How does a small protein grip a surface where greasy side chains lie among exposed backbone groups and positive charges? It has to cover the nonpolar patches without stranding polar atoms away from water. That was the problem posed by this site on a PASTA domain-containing protein from an unclassified Mycolicibacterium.

Target: MKFCAPFAASVLMAGGLLFAGPATAAGDDATETWTMPDVTGKTLAQAQSAIAGLSDDVTFRTVSTDMTGYARPQLSAPSWTVCATAPRPGGTITAKTTVIFGVVRLHSEPC

Starting 81-residue minibinder: DEEFENLLEQAEEFAEQAVKYQKKPEGVSKGEISLKYSKSPGNSSFAYSLRKGDKTYRLNINLTKEDDNLKLRFTIKKDED

The two are predicted to dock like this:
Amino acid sequence: MKFCAPFAASVLMAGGLLFAGPATAAGDDATETWTMPDVTGKTLAQAQSAIAGLSDDVTFRTVSTDMTGYARPQLSAPSWTVCATAPRPGGTITAKTTVIFGVVRLHSEPC
Amino acid sequence: DEEFENLLEQAEEFAEQAVKYQKKPEGVSKGEISLKYSKSPGNSSFAYSLRKGDKTYRLNINLTKEDDNLKLRFTIKKDED
């Protein structure tokens, strides 16, 4: 006998949450989280794509900075190597998290 | 502001890694750290003075919010003999 996965009944209380700003979804893990991928050793372009690929719906904010401390601008993402991230690999990302990439010049500067 | 405070936590974690990058042979510790912090609307600045052995590292992290974009500028000066 075949059965489809039944849709679990969700209890949604429309009237109970008007004072909490936007309605809060019922559930134990209402805040969606993602795991920071390990992009160390990849180019900045690849790291940016990996973060963008975590969700079709959420656009994550990222910033990059020169790890050497010379404050060189990252004008071409394929030309930089990611040596550090915040959150660290395996860390937790939410929709409010800003991801930081610490980068150096590809080929000329080692991690 | 909530976004700025979240970025501040990430910037501090980044700073620890950046200092380790500068001192790879022994790893990095926060032993003799002098911290200077300043904040203004839309702009926060941290200055670290980290001393290990006979070398002094001065790190500056500048967090700027520009038109809903966050910008992080990191500079470091190494004291080399």
């Amino acid at each position: 006998m075949k059965f489809c996965a039944p849709f679990a009944a969700s209890v949604l209380m429309a009237g109970g949450l008007l004072f909490a700003g936007p309605a809060t979804a019922a559930g134990d893990d209402a805040t969606e989280t993602w795991t920071m991928p390990d992009v160390t050793g990849k180019t900045l372009a690849q790291a940016q794509s990996a973060i963008a690929g975590l969700s079709d719906d959420v656009t994550f904010r990222t910033v990059s900075t020169d790890m050497t401390g010379y404050a060189r601008p990252q004008l071409s993402a394929p030309s930089w190597t990611v040596c550090a991230t915040a959150p660290r690999p395996g860390g937790t990302i939410t929709a409010k998290t800003t991801v930081i990439f610490g980068v150096v010049r590809l080929h000329s500067e080692p991690c | 502001d909530e976004e700025f405070e979240n970025l501040l936590e990430q910037a501090e974690e980044f700073a620890e890694q950046a200092v380790k990058y500068q001192k790879k042979p022994e790893g990095v510790s926060k032993g003799e750290i002098s911290l200077k912090y300043s904040k203004s609307p839309g702009n926060s600045s941290f200055a670290y003075s980290l001393r290990k052995g006979d070398k002094t590292y001065r790190l500056n992290i500048n967090l700027t919010k520009e038109d809903d974009n966050l910008k992080l500028r990191f500079t470091i000066k190494k004291d080399e003999d």

Every structure and every effect on binding here was computed, not measured.

The binder's first helix lay across target residues including M67, I100 and R88, while its fourth strand made backbone hydrogen bonds with target T65 and G69. Below, mutated residues belong to the binder, and the residues they touch belong to the target.

The first mutant was E16->R/I76->Y. E16 formed a salt bridge with R88, and I76 lay against G69. The predicted outcome was a large loss, with no reliable bound structure. Arginine facing R88 may have been repelled, or tyrosine may have crowded the strand.

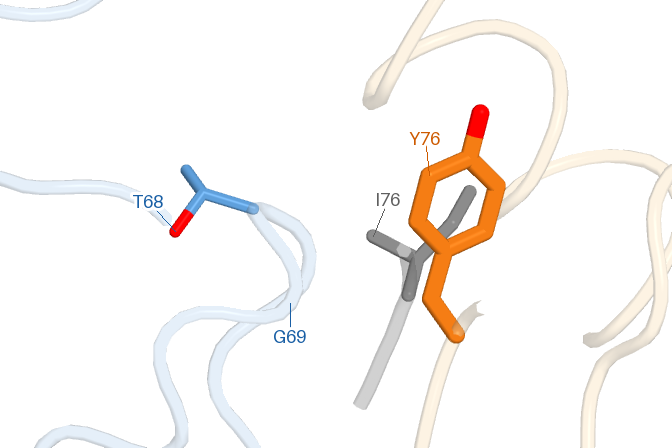
I76->Y near target T68 and G69, with the old side chain gray, the new one orange and target residues blue. The close-ups each come from a single predicted structure, whose polar contacts are dashed; the text counts only contacts that most of the models share.

Q17->Y/F74->H changed a glutamine hydrogen-bonded to the T85 backbone and a phenylalanine covering T65, M67 and G69. The modelled interaction weakened sharply, and the binder could not be placed confidently. Losing the glutamine's bond was one possible cause.

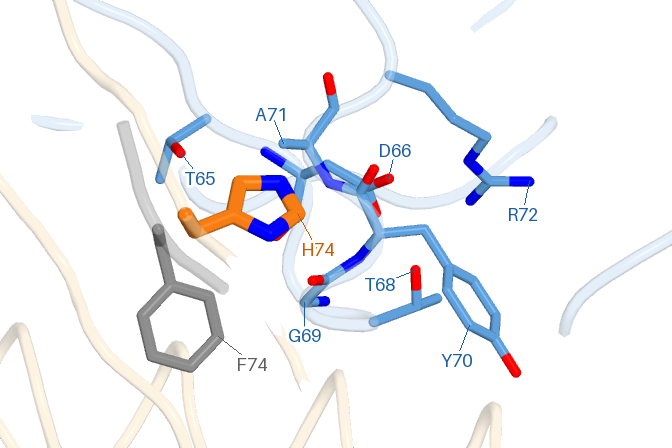
F74->H, overlaid on the earlier pose, near target T65 and G69.

In F14->L/L70->H, F14 had touched T65, M67, I100 and G102, and L70 had touched V63 and T98. The predicted hold was far looser, without a trustworthy pose. Both mutations plausibly eroded nonpolar packing.

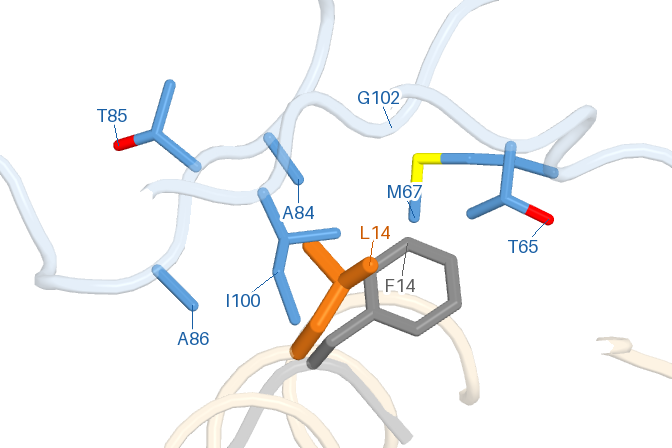
F14->L near target T65, M67 and I100.

L7->A/F74->T shrank a leucine resting on T98 and the ring over T65, M67 and G69. This mutant gained a great deal of predicted affinity and became the current lead. A7 still reached T98, while T74 kept the backbone bond to T65 and added another hydrogen bond to it. Threonine suits strands, and less bulk may have let the binder settle better, but neither mutation was tested alone.

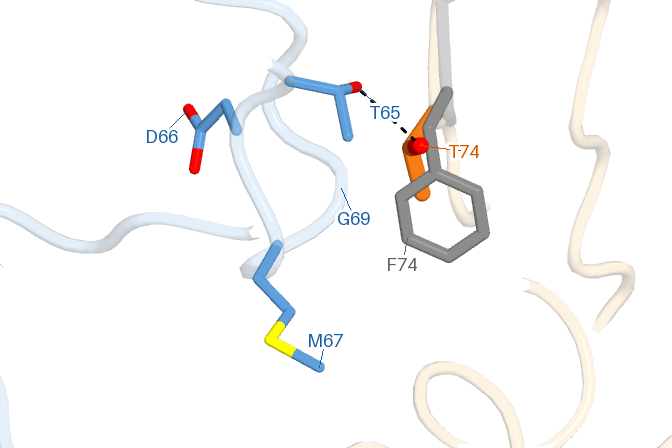
F74->T near target T65, M67 and G69.

N6->Y/Q17->I replaced an asparagine grazing K96 and the glutamine bonded to T85. The computed result was a large loss. Y6 packed against K96, but I17 kept only its contact with R88, and binder E13 and E16 lost their salt bridges to that arginine. Without the glutamine's anchor, the helix may have shifted.

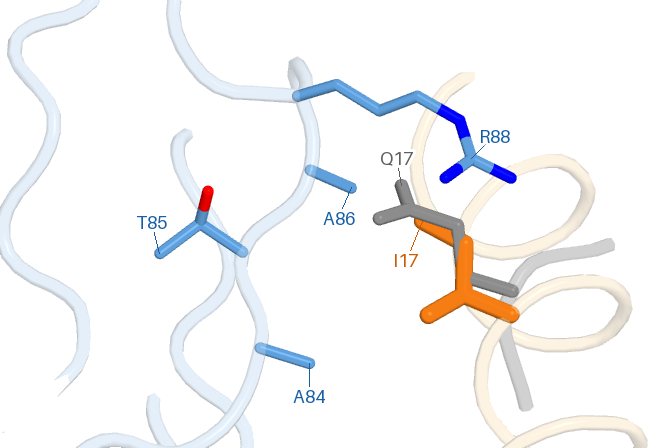
Q17->I, with the old binder overlaid on the new pose, near target T85 and R88.

A7->L/F14->H altered the contact with T98 and the central ring, which by then also touched A84. The modelled interaction weakened greatly, leaving no dependable pose. Leucine 7 had been compatible with docking at the start, so suspicion fell on the polar histidine facing M67 and I100.

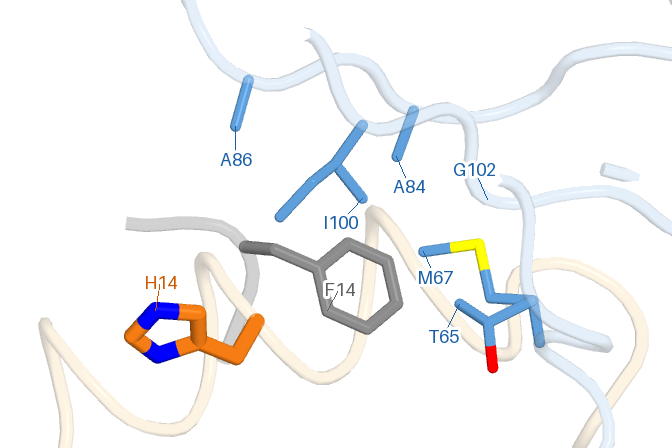
F14->H, overlaid on the earlier pose, near target M67 and I100.

Next came Q10->F/E13->W. Q10 touched A86, P87, T97 and I100, and E13 paired with R88. Against the current lead, the predicted hold was much looser, and the binding position was uncertain. Two large rings on neighbouring helical turns may not have fitted.

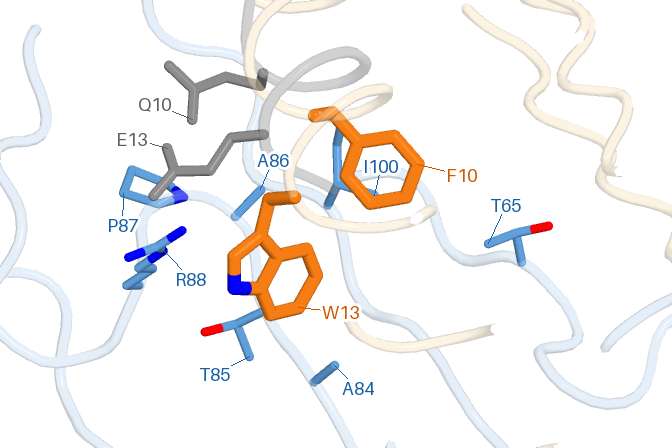
Q10->F/E13->W near target A86, P87 and R88.

L8->I/P25->K changed two residues with no consistent target contact. The mutant gained predicted affinity and became the current lead. I8 stayed off the interface and K25 only brushed T68 and Y70, though binder E13 picked up contacts with P87 and the R88 backbone. Removing a proline may have relaxed the helix's end, but the contacts did not clearly explain the gain.

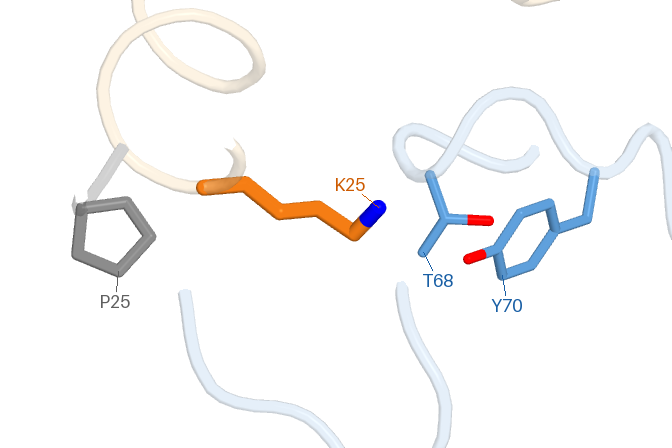
P25->K, with the old binder overlaid on the new pose, near target T68 and Y70.

A18->I/I61->L involved an alanine skimming M67 and a strand residue away from the interface. The predicted outcome was a loss. I18 made no better contact, and binder Q10 and E13 came off A86 even as other contacts formed. The extra bulk may have nudged the helix.

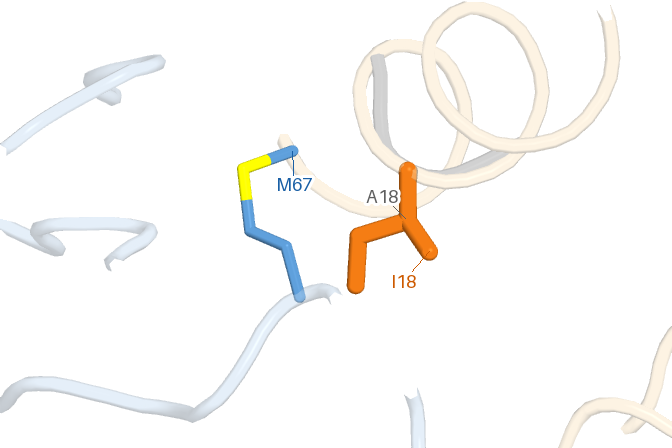
A18->I near target M67.

With E13->L/K20->E, the glutamate had engaged A86, P87 and R88, while the lysine had no stable partner. The modelled interaction persisted about unaltered, and the current lead stayed. L13 only grazed A86 and R88, and E20 found no partner. The salt bridge seemed dispensable, perhaps because binder E16 also faced R88, although the charge reversal at 20 could have compensated.

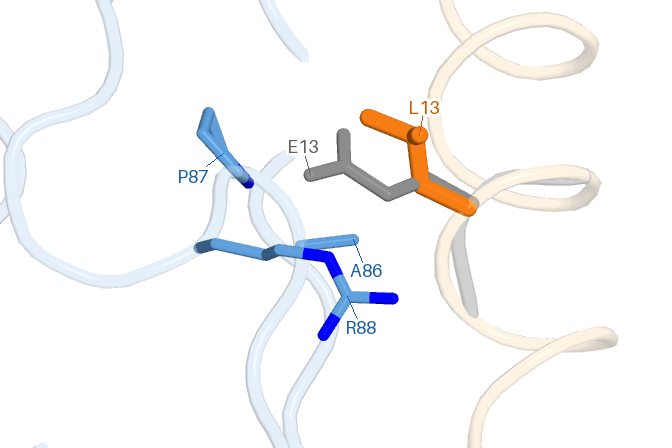
E13->L near target A86, P87 and R88.

E3->Q/L70->V changed a salt bridge to R61 and a leucine spanning R61, V63 and T98. The predicted hold was looser. Q3 still hydrogen-bonded to R61, but without a charge, and the shorter V70 missed T98. Either could have accounted for the loss.

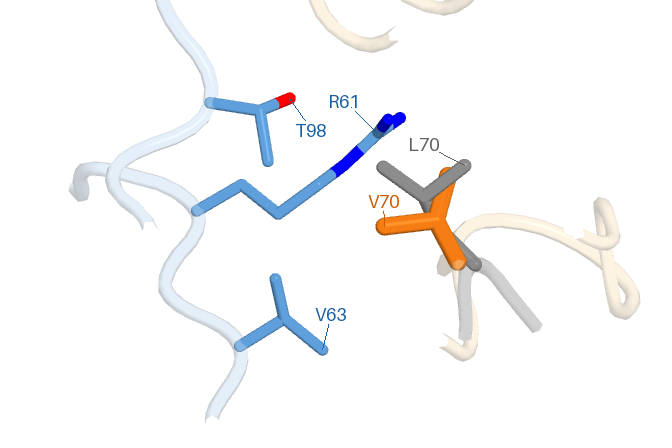
L70->V near target R61, V63 and T98.

A7->L/T74->F restored the original residues where alanine touched T98 and threonine bonded to T65. The mutant lost predicted affinity. L7 reached T98 and I100, and F74 covered T65, M67 and G69 again, but the hydrogen bonds from position 74 disappeared, as did binder Q22's bond to M67. Added bulk apparently did not repay those polar contacts.

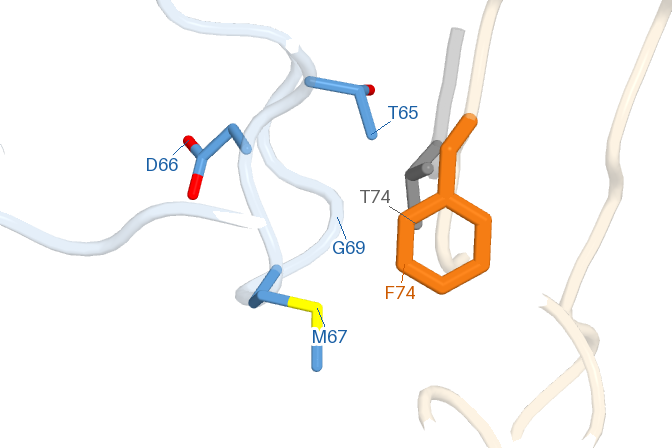
T74->F near target T65, M67 and G69.

E16->Q/K24->E replaced a salt-bridge partner of R88 and a lysine bonded to the C111 backbone. The computed outcome was essentially no change, so the mutant was not kept. Q16 hydrogen-bonded to R88, and E24 lost contact. A neutral polar partner seemed enough here, and the exposed bond to C111 probably contributed little.

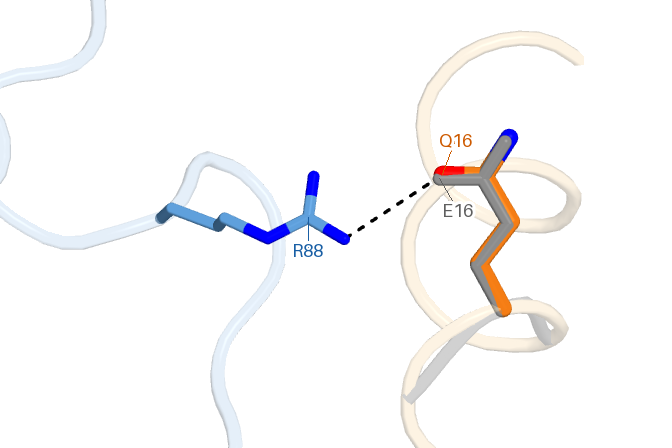
E16->Q near target R88.

In E2->Q/L72->F, E2 had paired with K96, and L72 had packed on T65 and I100 while bonding to T65 through its backbone. The modelled interaction weakened sharply. Q2 let go of K96. F72 added a contact with V63 but lost the backbone bond, and binder L70 came off V63, suggesting that the ring pushed the strand out of position.

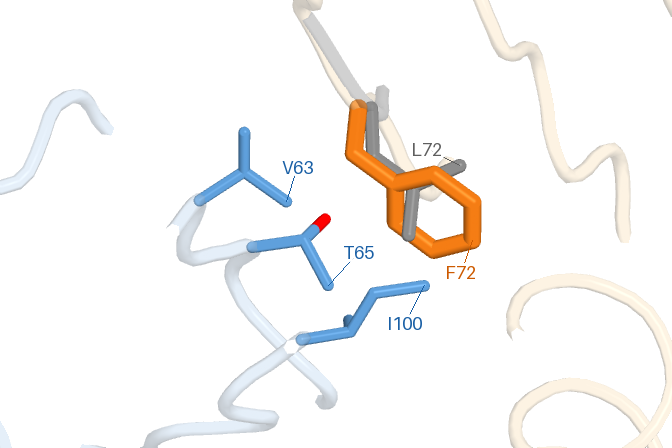
L72->F near target V63, T65 and I100.

Q10->R/E13->P changed the residues lying over A86, T97 and I100 and against R88. The predicted hold was far looser. R10 traded A86 for P87, and P13 hardly reached R88. Since leucine had been tolerated at 13, proline's disruption of the helix, or a charge beside I100, was a likelier cause than the missing salt bridge.

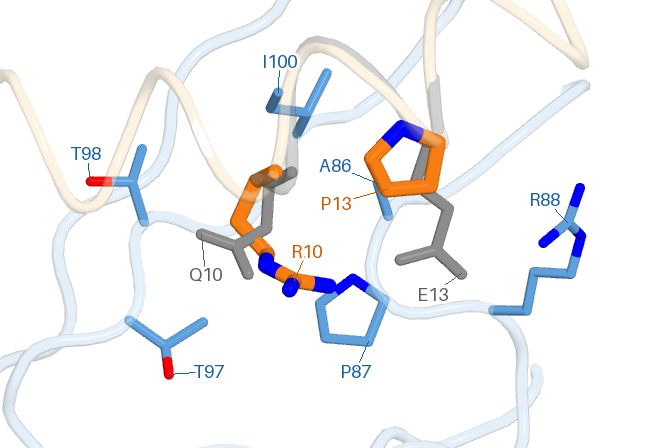
Q10->R/E13->P near target P87, R88 and I100.

A11->I/Q17->M replaced an alanine just touching I100 and the glutamine that met A84, T85 and R88. The mutant lost much of its predicted affinity. I11 packed on I100 and M17 on A84 and A86, but the T85 bond was gone, as was binder F14's contact with A84. Methionine could not supply the amide's bond, and isoleucine may have wedged the helix outward.

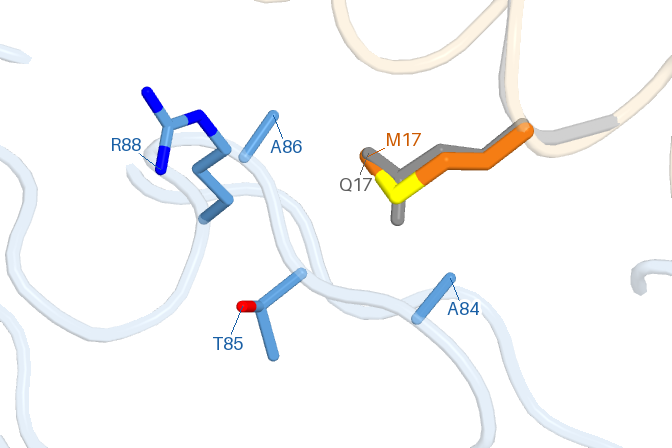
Q17->M near target A84, T85 and R88.

The best design overall carried L7->A/L8->I/P25->K/F74->T. Its interface was confidently predicted and was computed to be far better than the original.

Final design: DEEFENAIEQAEEFAEQAVKYQKKKEGVSKGEISLKYSKSPGNSSFAYSLRKGDKTYRLNINLTKEDDNLKLRTTIKKDED

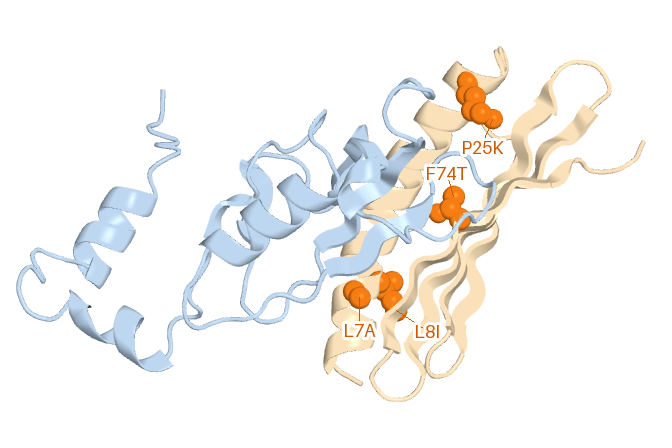
The final complex, with the target pale blue, the binder pale orange and the changed side chains as orange spheres.

Because mutations came in pairs, the lessons for single positions remain inferences. On the binder's helix, the predictions favored phenylalanine at 14 over target M67 and I100, and glutamine at 10 and 17, the latter bonding to the target's T85 backbone. They also favored small residues at 7, 11 and 18. On the strand, they favored leucines at 70 and 72, threonine at 74 beside target T65, and isoleucine at 76, with the backbone bonds intact.

Acidic residues at binder positions 2 and 3 appeared worth keeping opposite target K96 and R61, while either 13 or 16 could give up its charge in the pairs tested. The predictions discouraged a positive charge facing target R88, proline in mid-helix, and added bulk that cost a hydrogen bond.